Side-chain swaps in a nanobody designed against a Clostridium integrase

The target is an integrase from Clostridium, or possibly a single domain of it.

Target sequence: MPIVIGKEKDDDDRLYVTFNYTHDRVERIKRIEGHKWNAIKKHWSIPNNREAIDKIVLTFYDEEVMLDASLI

Starting nanobody sequence: QVQLQESGGGLVQAGGSLKLSCTASGLTGSSYNWGWFRQIARKKREFVASIMPIGRLTNYLDSVKGRFIISRDDAKNTLYLQMNSLKPEDTAVYYCAAQGPKVFTVRTPKFEYWGQGTQVTVSS

The predicted pose of the binder on its target:
């Protein structure tokens, strides 16, 4: 299952990040400054800025990444 | 159907510059990983540069770093390679390539779409 990145529906300044749980993936998402767990929507979020985007792409360099249609 | 078309190749003296273009049809949005490859005579096709679909991260072959600049214009569906300080060893057929939009990886991108190639010849 790929790492899915999309735009937060209600907040243009945030991206959501979803994946099937593994300890490693959770440890990696936590490396992103500004990461949050959204308990209401039940997904991770990160800031929608260049630094966070660059870091998440590099942090998951060996994983398959899917960009949701909301990012296009 | 995705189609990629390179242009801008030609003959140039050493130390000179060329700018390659690659125009895509059948691609939509900015979700594609783009790259340039080259094939030097009697050698395997080699990676030259890439630019990511998000974050605009770039990677370069070490021997072209500081001389070549990859860029993209998503409004025009066009990829560029500015080649400066050209050397005879840069003589090759240059290919543009694309990966996406659904799933990609940074570590070992598998480029799915390829252009026909454009000849760059650098004379002394």
């Amino acid at each position: 299952m790929p790492i899915v990145i999309g735009k937060e529906k209600d907040d243009d300044d945030r991206l959501y990040v979803t994946f099937n749980y593994t300890h490693d993936r959770v440890e990696r998402i936590k490396r992103i400054e500004g990461h949050k767990w959204n308990a209401i929507k039940k997904h991770w979020s990160i800031p929608n800025n260049r630094e966070a985007i660059d870091k998440i792409v590099l942090t998951f360099y060996d994983e398959e990444v899917m960009l949701d249609a909301s990012l296009i | 159907q995705v189609q990629l078309q390179e242009s801008g190749g030609g003959l140039v003296q050493a130390g000179g510059s060329l700018k390659l273009s690659c125009t895509a049809s059948g691609l939509t949005g900015s979700s594609y990983n783009w790259g340039w490859f080259r094939q030097i005579a009697r050698k395997k096709r080699e990676f030259v540069a890439s630019i990511m679909p998000i974050g605009r991260l770039t990677n370069y072959l070490d021997s072209v770093k500081g001389r070549f600049i990859i860029s993209r214009d998503d409004a025009k569906n066009t990829l560029y390679l500015q080649m400066n300080s050209l050397k005879p060893e840069d003589t090759a057929v240059y290919y543009c390539a694309a990966q996406g939009p659904k799933v990609f990886t940074v570590r070992t991108p598998k480029f799915e779409y390829w252009g026909q190639g454009t000849q760059v010849t650098v004379s002394s």

Every structure and outcome described here is a computational prediction, and none has been measured.

The first mutant, R56E in CDR2 (residues are numbered sequentially along each chain), ranks about the same as the starting design, which remains the reference. The starting nanobody cannot be placed on the target with confidence, so there are no old contacts to compare. In the mutant, Glu56 lies against the target's Arg50, forms a salt bridge with it, and makes a backbone hydrogen bond to the target's Asp54. The charges are complementary, yet they bring no predicted advantage.

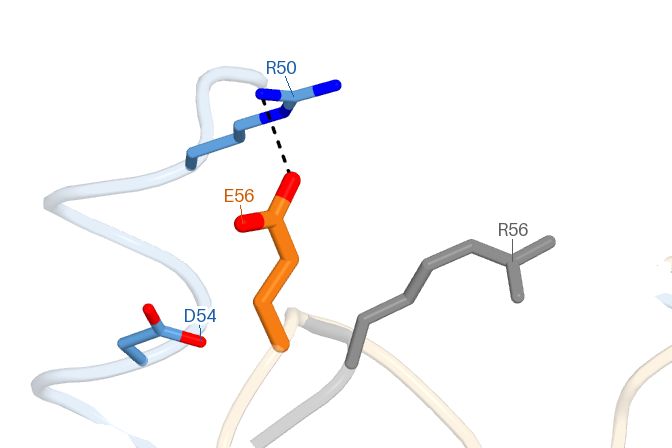
The R56E swap beside target Arg50 and Asp54, with the old side chain in gray, the new one in orange and target residues in blue. The close-ups each come from a single predicted structure, whose polar contacts are dashed; the text follows the consensus of the predictions, so the two can differ.

G55T, at the neighboring CDR2 position, ranks worse than the reference. Neither design settles into a reliable binding mode, so contacts cannot explain the difference. Threonine adds a branched side chain where glycine has none, and may restrict the shapes the loop can adopt.

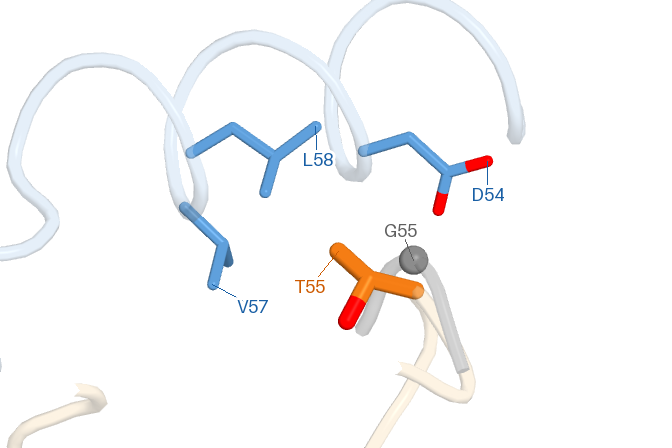
G55T with target Asp54, Val57 and Leu58, the old binder superimposed on the new pose.

The predicted effect of G55L is negative, and the starting design is retained. The placement of the nanobody is again uncertain. Leucine is hydrophobic where threonine is polar, so their shared result suggests that the difficulty lies in giving up glycine.

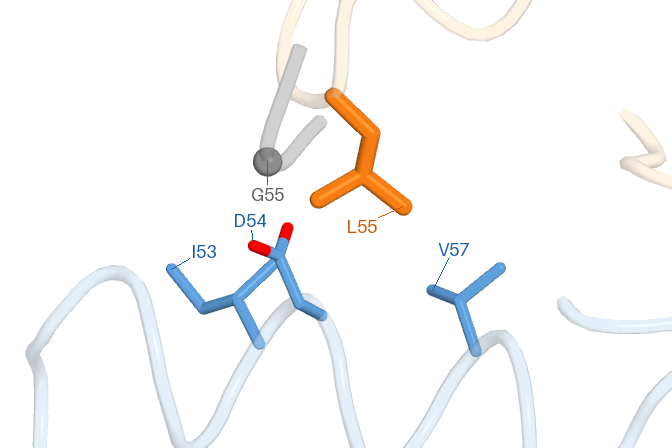
G55L with target Ile53, Asp54 and Val57.

R107K, in CDR3, ranks better and becomes the reference. The nanobody now has a well-defined position, in which Lys107 makes a backbone-to-backbone hydrogen bond with the target's Tyr61 and rests against both Tyr61 and Asp62 in a target loop. The swap keeps the positive charge, and arginine could in principle make the same backbone bond. A plausible inference is that the slimmer end of lysine fits beside this loop more easily than arginine's broad guanidinium group.

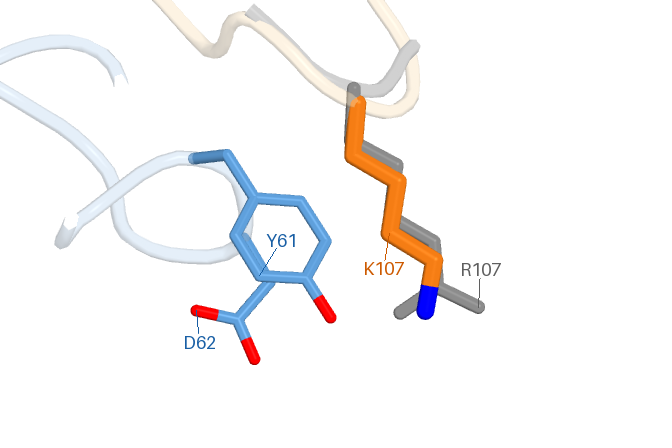
R107K with target Tyr61 and Asp62.

Adding P53Y in CDR2 is expected to help, and the reference now carries P53Y/R107K. The old Pro53 lies against the target's Leu67, whereas Tyr53 hydrogen bonds to the backbone of the target's Leu71, something a proline side chain cannot do.

The rest of the interface shifts as well. The nanobody's Met52 and Ile54 lose contact with target Val57, and its Leu57 leaves target Asp54. In CDR3, Pro101 now meets target Ile72 and Thr105 meets target Glu63. The gain may come from the new hydrogen bond, the closer engagement of CDR3, or both.

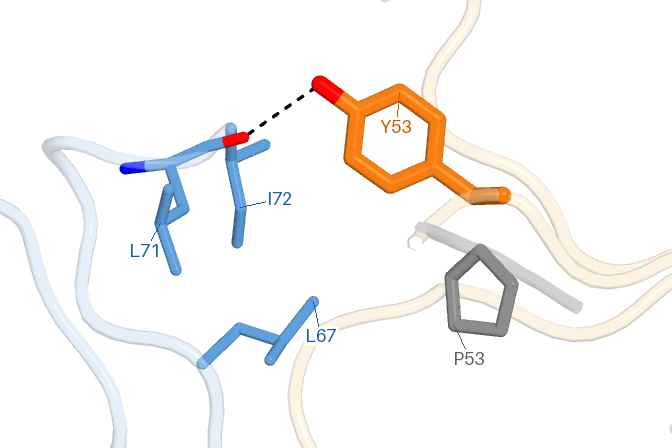
P53Y with target Leu67, Leu71 and Ile72.

The CDR2 mutant I54L ranks worse than this reference. The nanobody's Ile54 sits against the hydrophobic target residues Ile53 and Leu67, but Leu54 contacts target Ile72 instead. The nanobody's Tyr53 moves onto target Ile53, Asp54 and Val57 and gives up its hydrogen bond to Leu71, while Lys102 in CDR3 loses its backbone bond with target Leu67. Leucine and isoleucine are the same size and differ in where they branch, so shape appears to matter here.

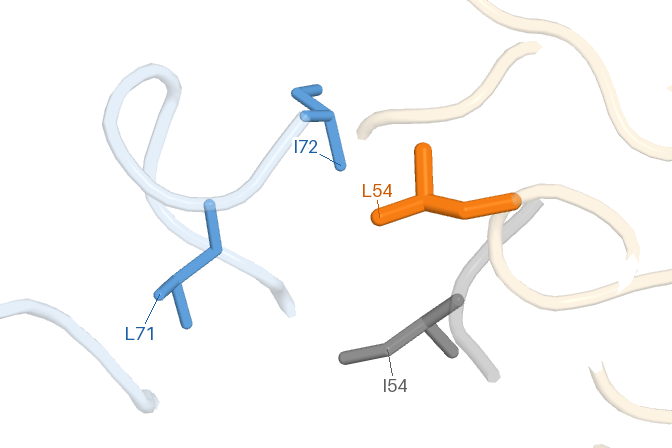
I54L with target Leu71 and Ile72, the old binder superimposed on the new pose.

K102L, in CDR3, is expected to hurt and is not kept. Lysine and leucine both make the backbone hydrogen bond with target Leu67 and both lie against target Ile72, and the nanobody's Ile54 even gains a contact with target Val57. These contacts do not explain the decline. One possibility is that the acidic target favors a positive charge in this loop.

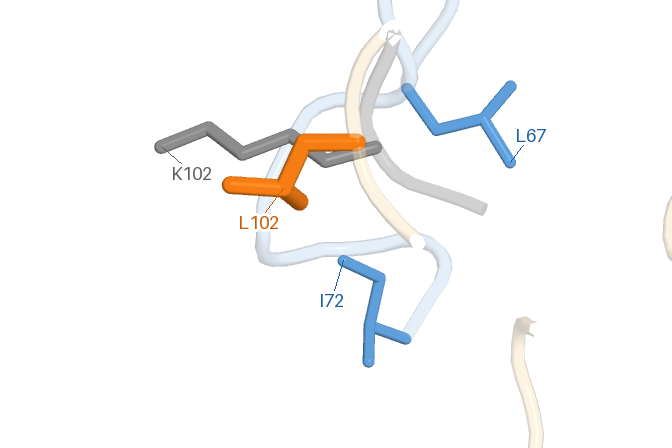
K102L with target Leu67 and Ile72.

For F104L, also in CDR3, the predicted effect is strongly negative. In the reference, Phe104 pairs its backbone with that of target Val65 and lays its side chain against Val65 and Leu67, both on a target strand. With leucine, the complex no longer has a dependable predicted arrangement. Since leucine is also hydrophobic, the larger, flat surface of the ring is probably what suits this patch.

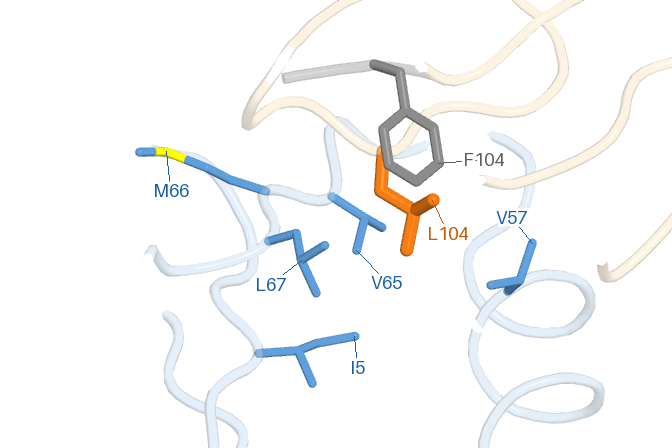
F104L with target Ile5, Val57, Val65, Met66 and Leu67.

In CDR1, S31L ranks far worse than the reference. Ser31 only grazes the target's Ile72, and Leu31 finds no consistent partner. Elsewhere the nanobody's Pro101 loses target Ile72, its Ile54 gains target Val57, and its Arg56 moves away from the similarly charged target Arg50. The last two changes might seem helpful, so the contacts account poorly for so large a decline. The extra bulk may disturb how the neighboring loops sit.

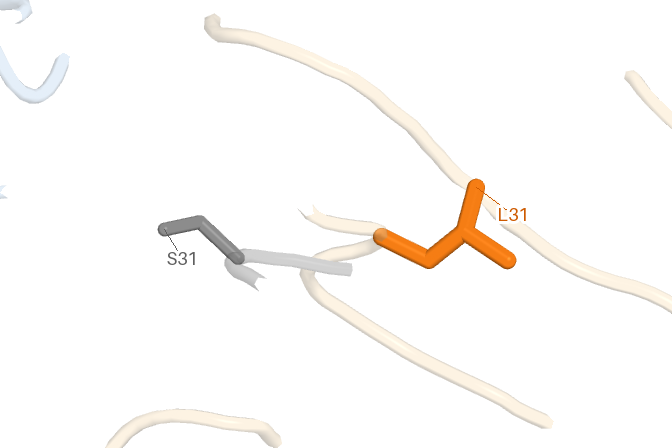
S31L, with the old binder superimposed on the new pose and no target residue near enough to draw.

G55D is expected to hurt greatly. In the current reference, the nanobody's Gly55 lightly brushes Ile53 and Asp54 on a target helix, whereas the mutant cannot be placed reliably. Repulsion from target Asp54 could contribute, but uncharged threonine and leucine also rank worse in the starting design. An explanation that fits all three is that this position needs glycine's small size or its backbone freedom.

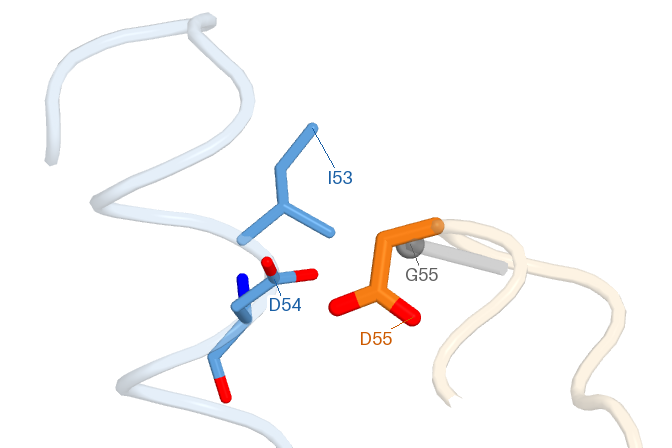
G55D with target Ile53 and Asp54, the mutant superimposed on the earlier design's pose.

The predicted effect of S31G is negative, so serine stays. Gly31 keeps the faint contact with target Ile72, but the backbone hydrogen bond between the nanobody's Lys102 and target Leu67 disappears. Together with S31L, this suggests that a small polar side chain here helps support CDR3, since both enlarging it and removing it cost that loop a contact.

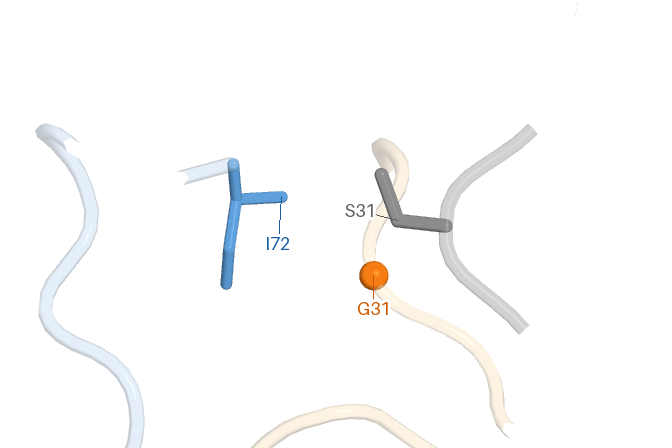
S31G with target Ile72.

P101A, in CDR3, ranks far better, making P53Y/P101A/R107K the reference. Pro101 rests on the target's Ile72, while Ala101 has only a glancing contact with target Leu67, so direct contacts do not explain the gain. Proline constrains the backbone, and alanine may let the residues that follow it align more comfortably with the target strand. On this reading, the swap acts through its neighbors.

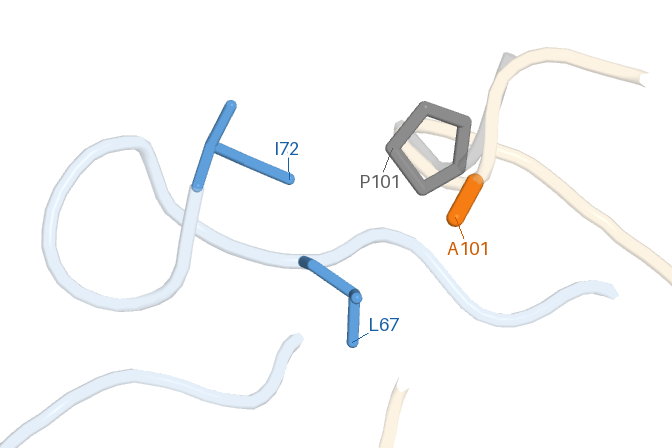
P101A with target Leu67 and Ile72.

Against this new reference, the CDR3 swap K110S has a strongly negative predicted effect. Lys110 has no persistent contact with the target, yet with serine the nanobody's position becomes uncertain. No local contact accounts for this. The lysine may maintain the shape of the loop or add to a general attraction toward the acidic target, a caution against assuming that residues outside the interface are free to change.

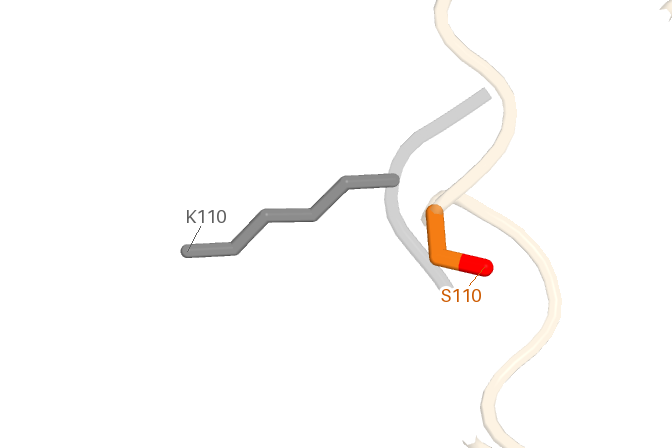
K110S, with no target residue near enough to draw.

The mutant K107A ranks far worse. Lys107 lies along target Tyr61 and Asp62 and bonds to the Tyr61 backbone, but with alanine no convincing binding mode emerges. Alanine has the same backbone groups, so the side chain probably matters through its reach, its charge near Asp62, or both. Charge alone seems insufficient, because lysine also ranks better than the original arginine.

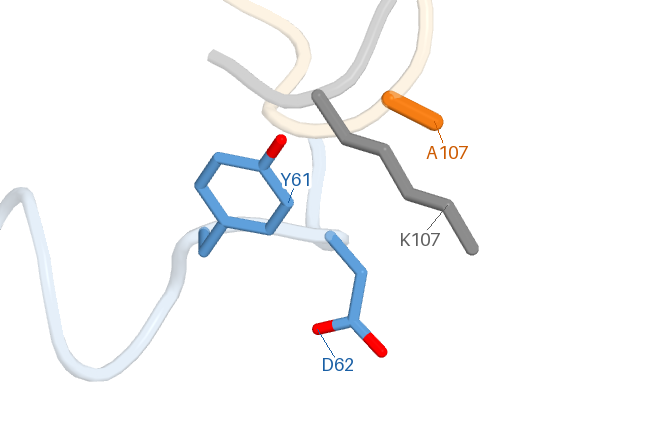
K107A with target Tyr61 and Asp62, the mutant superimposed on the earlier design's pose.

V103I, in CDR3, is predicted to be neutral, and the reference keeps valine. Both side chains lie against the target's Glu64 and Met66. Both are also hydrophobic and branch at the beta carbon, which suits an extended backbone. The extra carbon of isoleucine seems to be accommodated without adding anything useful.

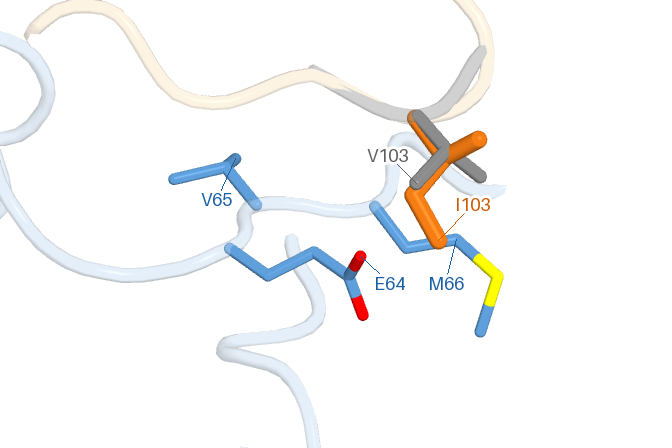
V103I with target Glu64, Val65 and Met66.

R56E, now made on the P53Y/P101A/R107K reference, leaves the ranking essentially unchanged and is not carried forward. The nanobody's Arg56 lies against target Arg50, bringing positive charges close together. Glu56 turns that pairing into a salt bridge and preserves the backbone hydrogen bond to target Asp54. The contacts would suggest a gain, but none appears in either background. Perhaps water screens these charges, or the cost of stripping water from them offsets the bridge.

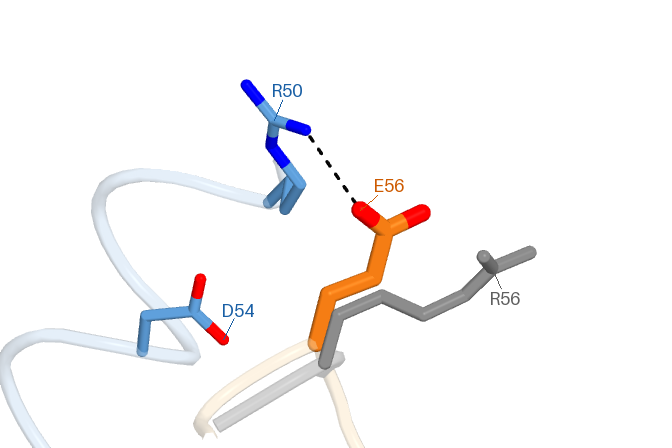
R56E with target Arg50 and Asp54.

I54V is expected to hurt substantially. Like the isoleucine it replaces, Val54 touches target Ile53 and Leu67, but the nanobody's Arg56 loses its backbone hydrogen bond to target Asp54. The shorter side chain may fill the hydrophobic space less well and shift CDR2. With leucine also ranking worse, the position seems to need both the length and the branching of isoleucine.

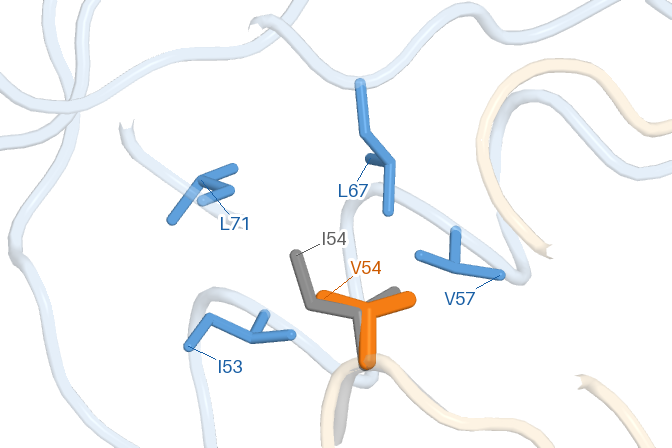
I54V with target Ile53, Val57, Leu67 and Leu71.

The CDR3 mutant V106E ranks far worse, and the reference stands. Val106 sits against the target's Tyr61 and shares a backbone hydrogen bond with it, whereas the glutamate mutant has no trustworthy placement. The swap probably removes a hydrophobic partner for the tyrosine while bringing a negative charge toward the target's acidic run of Asp62, Glu63 and Glu64.

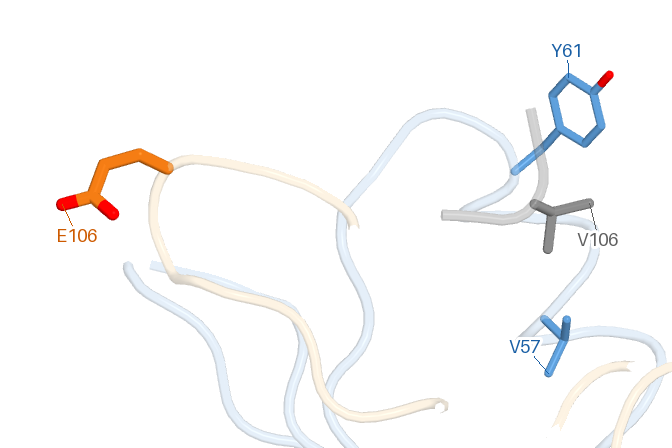
V106E with target Val57 and Tyr61, the mutant superimposed on the earlier design's pose.

The best design overall is P53Y/P101A/R107K. It ranks far better than the starting nanobody, and its interface is predicted with confidence.

Final nanobody sequence: QVQLQESGGGLVQAGGSLKLSCTASGLTGSSYNWGWFRQIARKKREFVASIMYIGRLTNYLDSVKGRFIISRDDAKNTLYLQMNSLKPEDTAVYYCAAQGAKVFTVKTPKFEYWGQGTQVTVSS

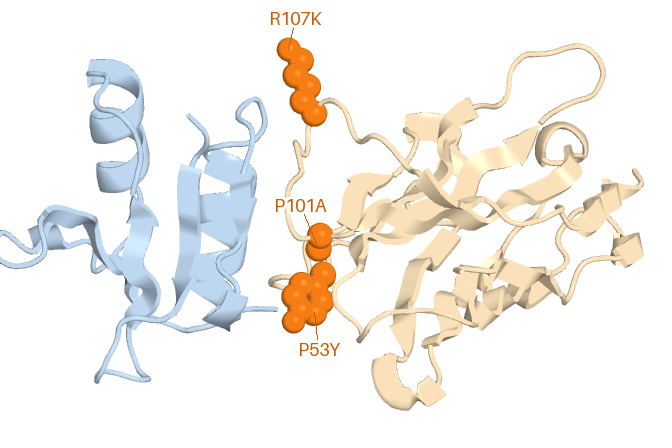
The whole final complex, with the target in pale blue, the nanobody in pale orange and the side chains of P53Y/P101A/R107K as orange spheres.

For this target, the predictions favor a binder whose CDR3 runs along the loop and strand from target Tyr61 to Leu67, held by backbone hydrogen bonds from the nanobody's Lys102, Phe104, Val106 and Lys107. Among the side chains compared, they prefer an aromatic ring at 104 against target Val65 and Leu67, a compact hydrophobic residue at 106 against target Tyr61, and lysine at 102 and 107. Alanine is much preferred to proline at 101, and position 103 accepts valine or isoleucine. The nanobody's Thr105 meets target Asp62 and Glu63, though its alternatives are untested.

In CDR2, the favored arrangement has tyrosine at 53, touching target Leu67 and bonding to the backbone of target Leu71, followed by isoleucine at 54 against target Ile53 and Leu67, and glycine at 55. Position 56 makes its backbone bond with either arginine or glutamate. The nanobody's Leu57, also untested, covers target Val57 and Leu58, and in CDR1 the small Ser31 rests against target Ile72.

The predictions argue against adding a side chain at nanobody position 55, changing the size or shape of those at 31, 54 and 104, placing a negative charge at 106, or replacing the lysines at 102, 107 and 110 with uncharged residues. Overall, they favor a binder that pairs its backbone with the target's, fits closely around target Leu67, and keeps the positive charge of CDR3.